Mutating a minibinder against a mycobacterial VOC domain-containing protein

The target, a VOC domain-containing protein from Mycobacteriaceae: MAIELLAPNVEIGLVTTNLKPMVEFYENFLGLPFQGDLDFPGGTMRRYGLGSNVLKLVTLDEPPAAGAVAGGGPAAAGIRYFTIVVANVTATAEQVKAAGYDVAQELAEFAPVPGMGWMFVADPDGNWVELVGPLG

The starting binder, 78 residues long: KKKLSEEEIEEIVEELLELVDEDDQEGFLEVAKDLFMEAELDSVSEVFRRFIERSGDSSFLFLLNFVVQFTWYFFLNQ

Backbone model:
């Protein structure tokens, strides 16, 4: 018998030593609703809503010895990306380019389902974010 | 991979529509996955094109669930 979930959601922590650009990406560019800062012994988490889920930018009093591993799935095993669904991925792709962010995979139509598109953008630390949605 | 006949395409479209009406997300994903793995891409696209035309907005979350599972496949095979 599998574990019984109390609430169907996930919270993701991104540990960063580069907070200001990361806030610019997740809060200002992606527009995720800010939910508050929460101090804990050893650091602070800056919390953002994504429906029932939470994305947290975590800063530690003692920074980790190693930085993030860029390059998504091709570069290393582990958690390499996550997916955000957007209302108009064509418009979003234009906004990504205009903002100067690194496009890891150019916008493409998901051929099996006409009108649906997908792309990957790298955040300032090199973590990949997949953007999926209607081409508009 | 198999090119689907007109009859096969319509049967799958009707099955997908029924699964949406039943709110059977697991069944929908199973049919979509089997279709994607067994049929030529042109046949798969035609099934989903007809499905989208008939289902409208009610199908969005079903389609999204299928799409996000397979974007990595297309990324690696470009």
């Amino acid at each position: 018998m599998a574990i019984e979930l109390l609430a169907p959601n996930v919270e993701i922590g991104l540990v960063t030593t580069n907070l200001k650009p990361m806030v610019e990406f997740y809060e200002n560019f992606l527009g995720l609703p800010f939910q508050g800062d929460l101090d804990f012994p050893g650091g602070t988490m800056r919390r953002y809503g994504l429906g029932s889920n939470v994305l947290k930018l975590v800063t530690l009093d003692e920074p980790p010895a190693a930085g993030a591993v860029a390059g998504g799935g091709p570069a290393a095993a582990g958690i390499r990306y996550f997916t955000i669904v957007v209302a108009n991925v064509t418009a979003t792709a234009e906004q990504v380019k205009a903002a100067g962010y690194d496009v890891a995979q150019e916008l493409a139509e998901f051929a099996p389902v006409p009108g649906m598109g997908w792309m990957f953008v790298a955040d300032p630390d090199g973590n990949w974010v997949e953007l999926v949605g209607p081409l508009g | 991979k198999k090119k689907l006949s007109e009859e096969e395409i319509e049967e799958i479209v009707e099955e997908l529509l029924e699964l949406v009406d039943e709110d059977d997300q697991e069944g929908f994903l199973e049919v979509a996955k089997d279709l994607f793995m067994e049929a030529e891409l042109d046949s798969v696209s035609e099934v989903f094109r007809r499905f989208i035309e008939r289902s409208g907005d009610s199908s969005f979350l079903f389609l999204l669930n299928f799409v996000v599972q397979f974007t990595w496949y297309f990324f690696l095979n470009q």

The site has two parts. A target loop presents F110, A111, P112, V113 and P114, which the binder surrounds with side chains from helices 2, 3 and 4. Beside it, target strands offer a largely nonpolar surface to helix 4, including Y81, V85, M116, W118, F120 and V132, along with the charged E130.

All structures and changes in binding described here are computed, not measured. Each mutant is made from the parent sequence, meaning the best binder so far.

1. F48M+V67K alters F48, which rests on target P112 and V113, and V67, which meets target F110, V113 and M116. The prediction rates the pair inconsequential, so the parent stays. M48 keeps the loop contacts, while K67 forms a salt bridge with target E130 and binder T71 loses its hydrogen bond there. One polar interaction may simply replace another.

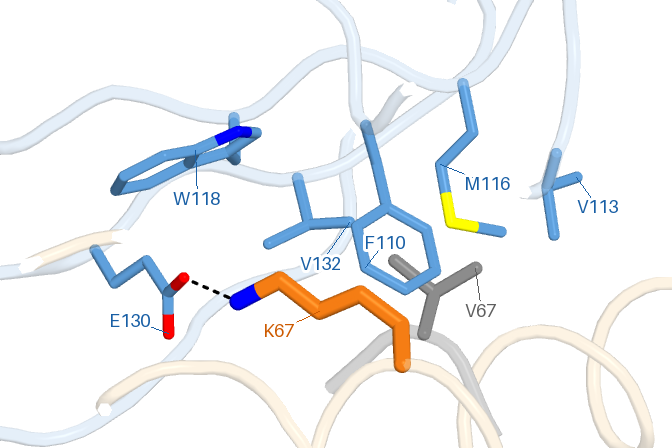
V67K, with the old side chain gray, the new one orange, and target residues including F110, M116 and E130 blue. Each close-up shows one of several predicted models, with close polar atoms joined by dashes; the discussion ignores those that don't recur across predictions.

2. I52Y+W72R changes I52, which grazes target V113 and P114, and W72, which lies against target G73, Y81 and F120. The pair is expected to lower affinity and is dropped. No reliable bound structure emerges. Either added bulk near the loop or a charge on the aromatic patch could be responsible.

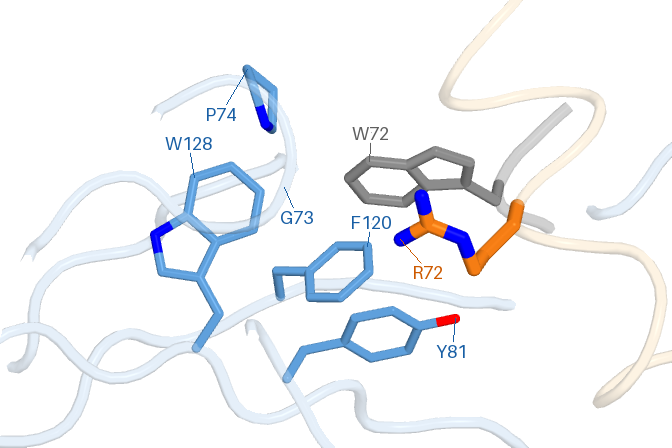
W72R beside target G73, Y81 and F120.

3. F60I+T71V replaces F60, which covers target M116 and P134, and T71, which touches target F110 and W118 and hydrogen-bonds to E130. The predicted interaction is undisturbed, and the parent stays. I60 retains target M116 and V71 retains W118, while binder W72 gains a hydrogen bond to target Y81. The bond to E130 appears dispensable in this setting.

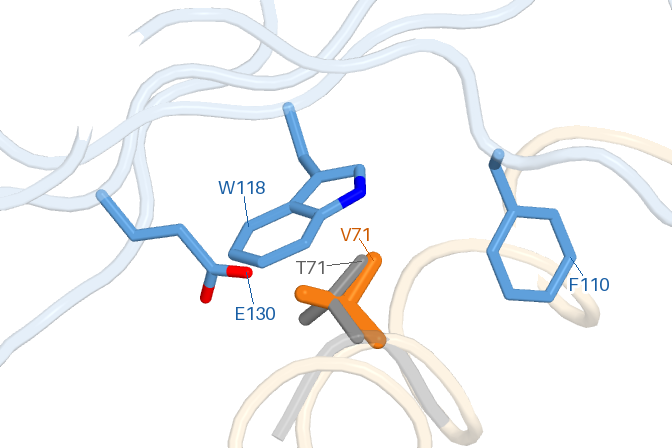
T71V beside target F110, W118 and E130.

4. F48L+L63M changes two residues that touch target V113, with F48 also reaching P112. Relative to the parent sequence, this mutant is predicted to bind far worse and is discarded. It cannot be placed reliably on the target. Both mutations preserve nonpolar character, so shape may be the problem, though neither can be singled out.

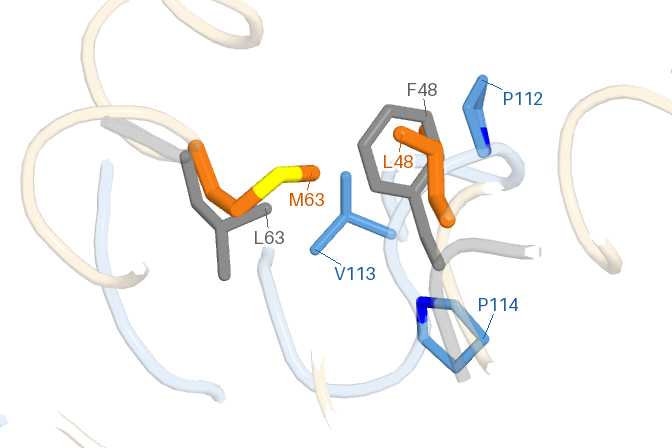
F48L+L63M beside target P112, V113 and P114.

5. I52V+L63I shortens I52, at the fringe of target V113 and P114, and reshapes L63, which leans on V113. The computed effect is negligible, so the parent stays. V52 has no lasting target contact, and I63 still meets V113, suggesting that the light touch from position 52 adds little.

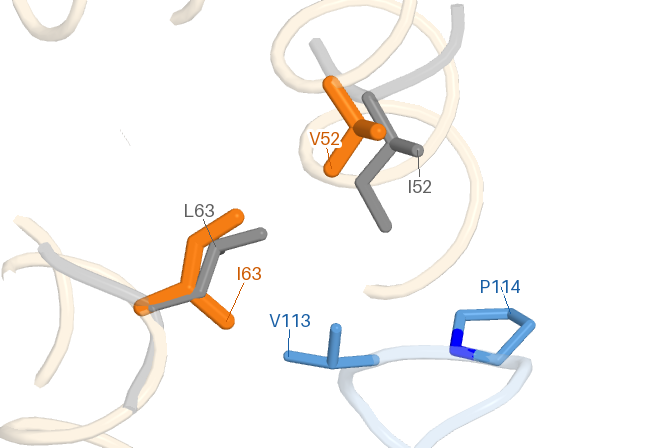
I52V+L63I beside target V113 and P114.

6. L64K puts a charge where leucine meets target V85. It is expected to leave affinity intact and is not adopted. K64 makes no persistent contact, and binder S45 trades its hydrogen bond to target A111 for contact with P114. The flexible lysine can probably turn toward water at little cost.

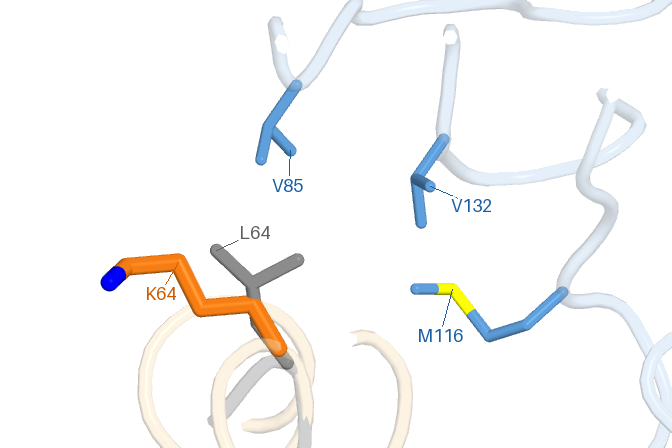
L64K beside target V85, M116 and V132.

7. V68W enlarges a helix 4 residue that sits against target V132. With this mutation, the predicted interaction is severely undermined, and the parent stays. No dependable pose is found. A likely reason is that the indole ring needs more room than exists between the binder helix and the target strands.

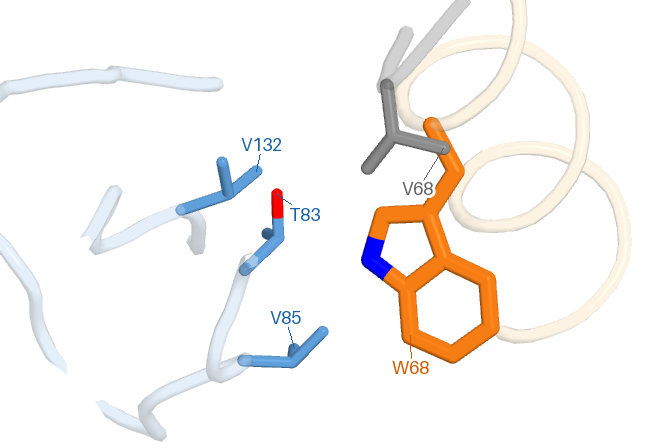
V68W beside target T83, V85 and V132.

8. L41K+F75M alters L41, next to target A111 and P112, and F75, nestled among target P74, Q105, W118, F120 and W128. Compared with the parent sequence, predicted binding is much weaker, and the pair is dropped. The bound arrangement is uncertain. Losing the ring at 75 may matter, but so may the positive charge at 41.

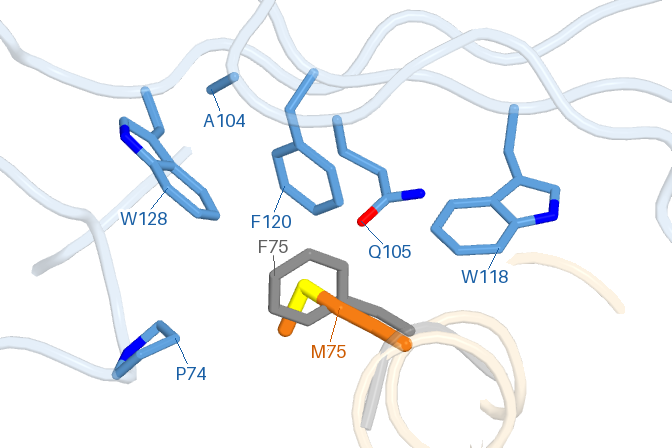
F75M among target P74, Q105, W118, F120 and W128.

9. F75H+Q78N changes F75 in that same pocket and shortens Q78, which hydrogen-bonds to target Q105 and touches W118. The mutant is judged neutral in the prediction, so the parent stays. N78 loses its hold, but H75 touches W118 and bonds to Q105 itself. A ring that also supplies a hydrogen bond may compensate for reduced packing.

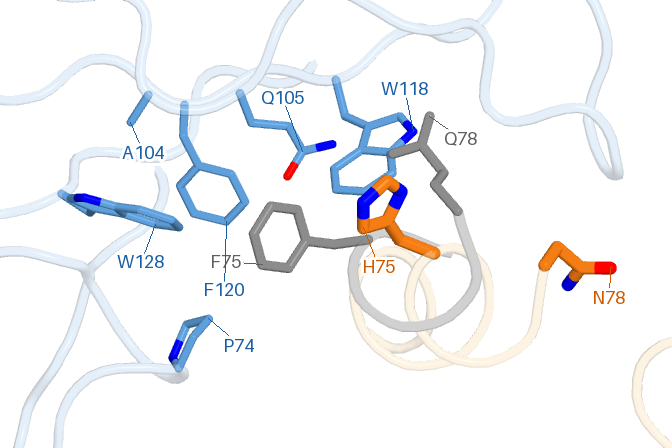
F75H+Q78N beside target Q105, W118 and F120.

10. F48E replaces the helix 3 ring lying on target P112 and V113 with an acid. It is expected to lower affinity sharply and is rejected. No trustworthy complex results. A carboxylate would probably have to shed water against these nonpolar side chains without gaining a polar partner.

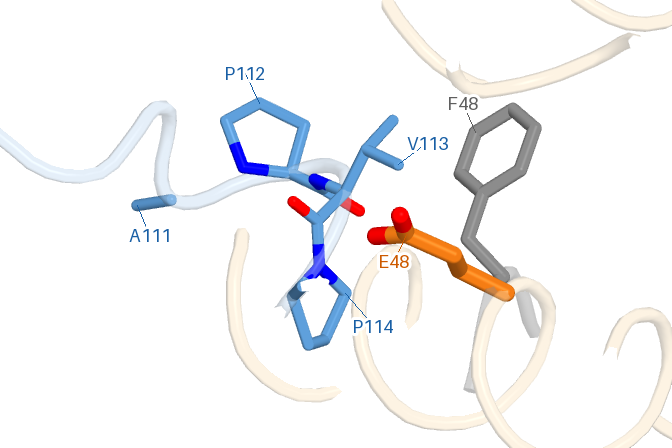
F48E laid onto the parent's pose, beside target P112 and V113.

11. F66N+T71Y alters F66, against target F110 and V113, and T71, against target F110, W118 and E130. Owing to the pair, the modelled interaction is greatly weakened, and the parent stays. With no reliable pose, the cause is open: asparagine may remove nonpolar cover from the loop, or tyrosine may crowd the strands.

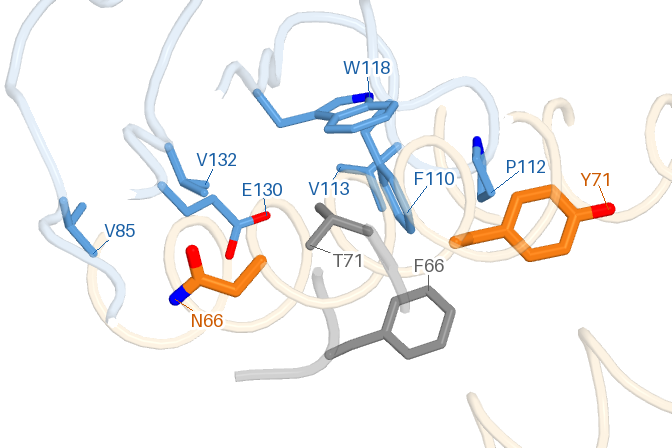
F66N+T71Y laid onto the parent's pose, beside target F110, V113, W118 and E130.

12. S45A+W72F removes the S45 hydroxyl, which bonds to the backbone of target A111, and shrinks the ring on target G73, Y81 and F120. Relative to the parent sequence, it is predicted to bind better, and it becomes the new parent. A45 meets target P114, and F72 keeps Y81. Alanine's preference for helices or an easier fit of the smaller ring might help, but the contacts alone do not explain the gain.

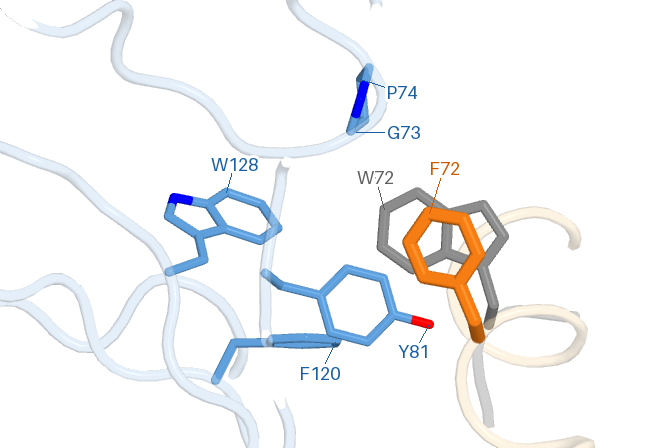
W72F beside target G73, Y81 and F120.

13. F36E+F75E puts acids in place of F36, on target P112, and F75, in the pocket lined by target W118, F120 and W128. The computed verdict is strongly detrimental, and neither is kept. E36 only brushes P112, and E75 retains just W118. Both sites lose nonpolar packing, which probably accounts for the decline.

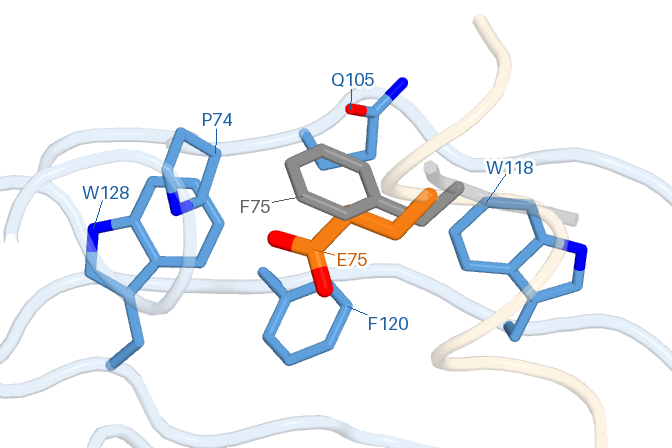
F75E among target P74, Q105, W118, F120 and W128.

14. V68S puts a small polar residue where valine meets target V132. It is expected to reduce affinity, so valine stays. S68 has no stable contact, and binder F60 loses target P134. Taken with V68W, this suggests that the position needs a nonpolar side chain of modest size.

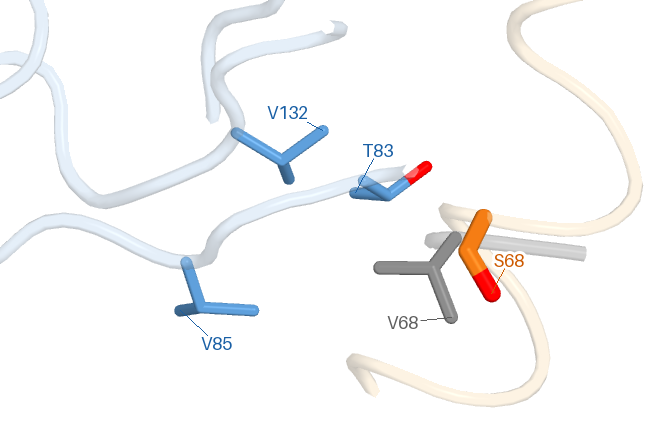
V68S beside target T83, V85 and V132.

15. V44I adds one carbon to a helix 3 residue touching target P112. As a result, the predicted interaction is badly undermined, and the mutation is dropped. No convincing pose is available to explain this. The fit at the loop, or within the binder, may be too tight for extra bulk.

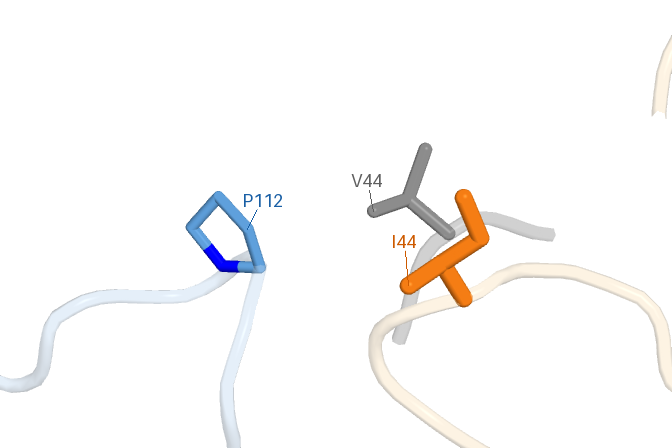
V44I laid onto the parent's pose, beside target P112.

16. F74Y adds a hydroxyl to the binder ring that lies on target F110 and P112. The mutant is predicted to bind better than the parent sequence and replaces it. Y74 keeps both contacts and also reaches target W118, while binder F72 picks up target G73. The longer side chain may bridge loop and strand more fully.

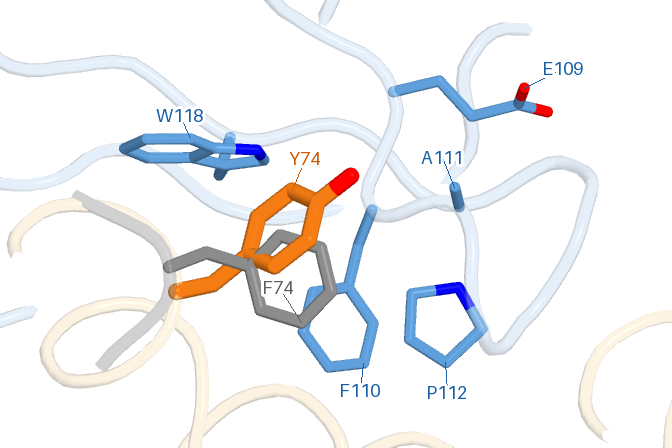
F74Y beside target F110, P112 and W118.

17. L41E+L64I changes L41, against target A111 and P112, and L64, against target V85. The prediction finds the pair beneficial, and both are carried forward. E41 preserves the loop contacts, presumably through its methylene groups, while I64 touches target M116 as well as V85. That broader packing may help, although the two contributions cannot be separated.

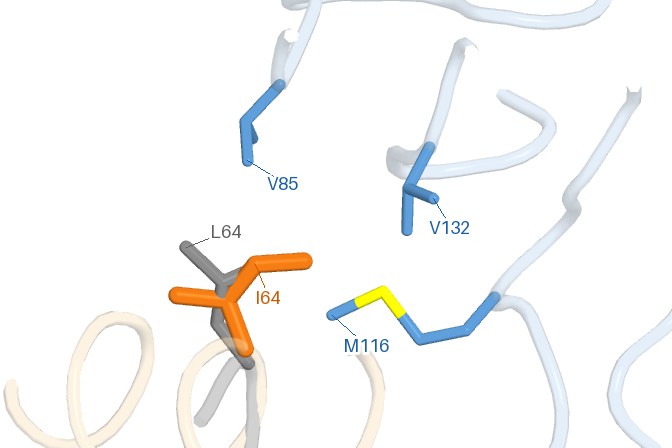
L64I beside target V85, M116 and V132.

The best design overall carries L41E+S45A+L64I+W72F+F74Y. It is predicted to bind far better than the starting binder, with a confidently modelled interface.

Its sequence: KKKLSEEEIEEIVEELLELVDEDDQEGFLEVAKDLFMEAEEDSVAEVFRRFIERSGDSSFLFLINFVVQFTFYYFLNQ

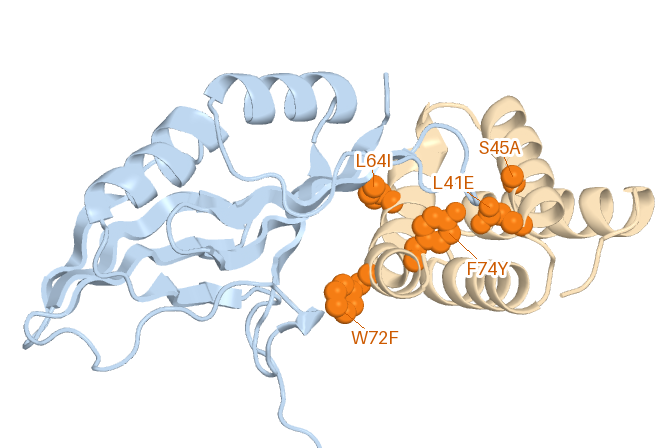
The whole final complex, with the target pale blue, the binder pale orange and side chains that differ from the start as orange spheres.

The predictions favor a closely fitted nonpolar wrap around the target loop from F110 to P114, supplied by binder F36, V44, A45, F48, F66, V67 and F70. Binder position 41 can carry glutamate, at least alongside I64. Across the target strands, they favor compact branched residues at binder positions 64 and 68 and rings at 72, 74 and 75, with tyrosine preferred to phenylalanine at 74. Binder T71 and Q78 add hydrogen bonds to target E130 and Q105, though both appear replaceable in the pairs tried.

The clearest things to avoid are an acid at binder position 48, extra bulk at 44, and either a very large or a small polar residue at 68. Pairs that remove the ring at 75, or combine a polar 66 with a bulky 71, also fare poorly in the predictions, though the individual causes are less certain.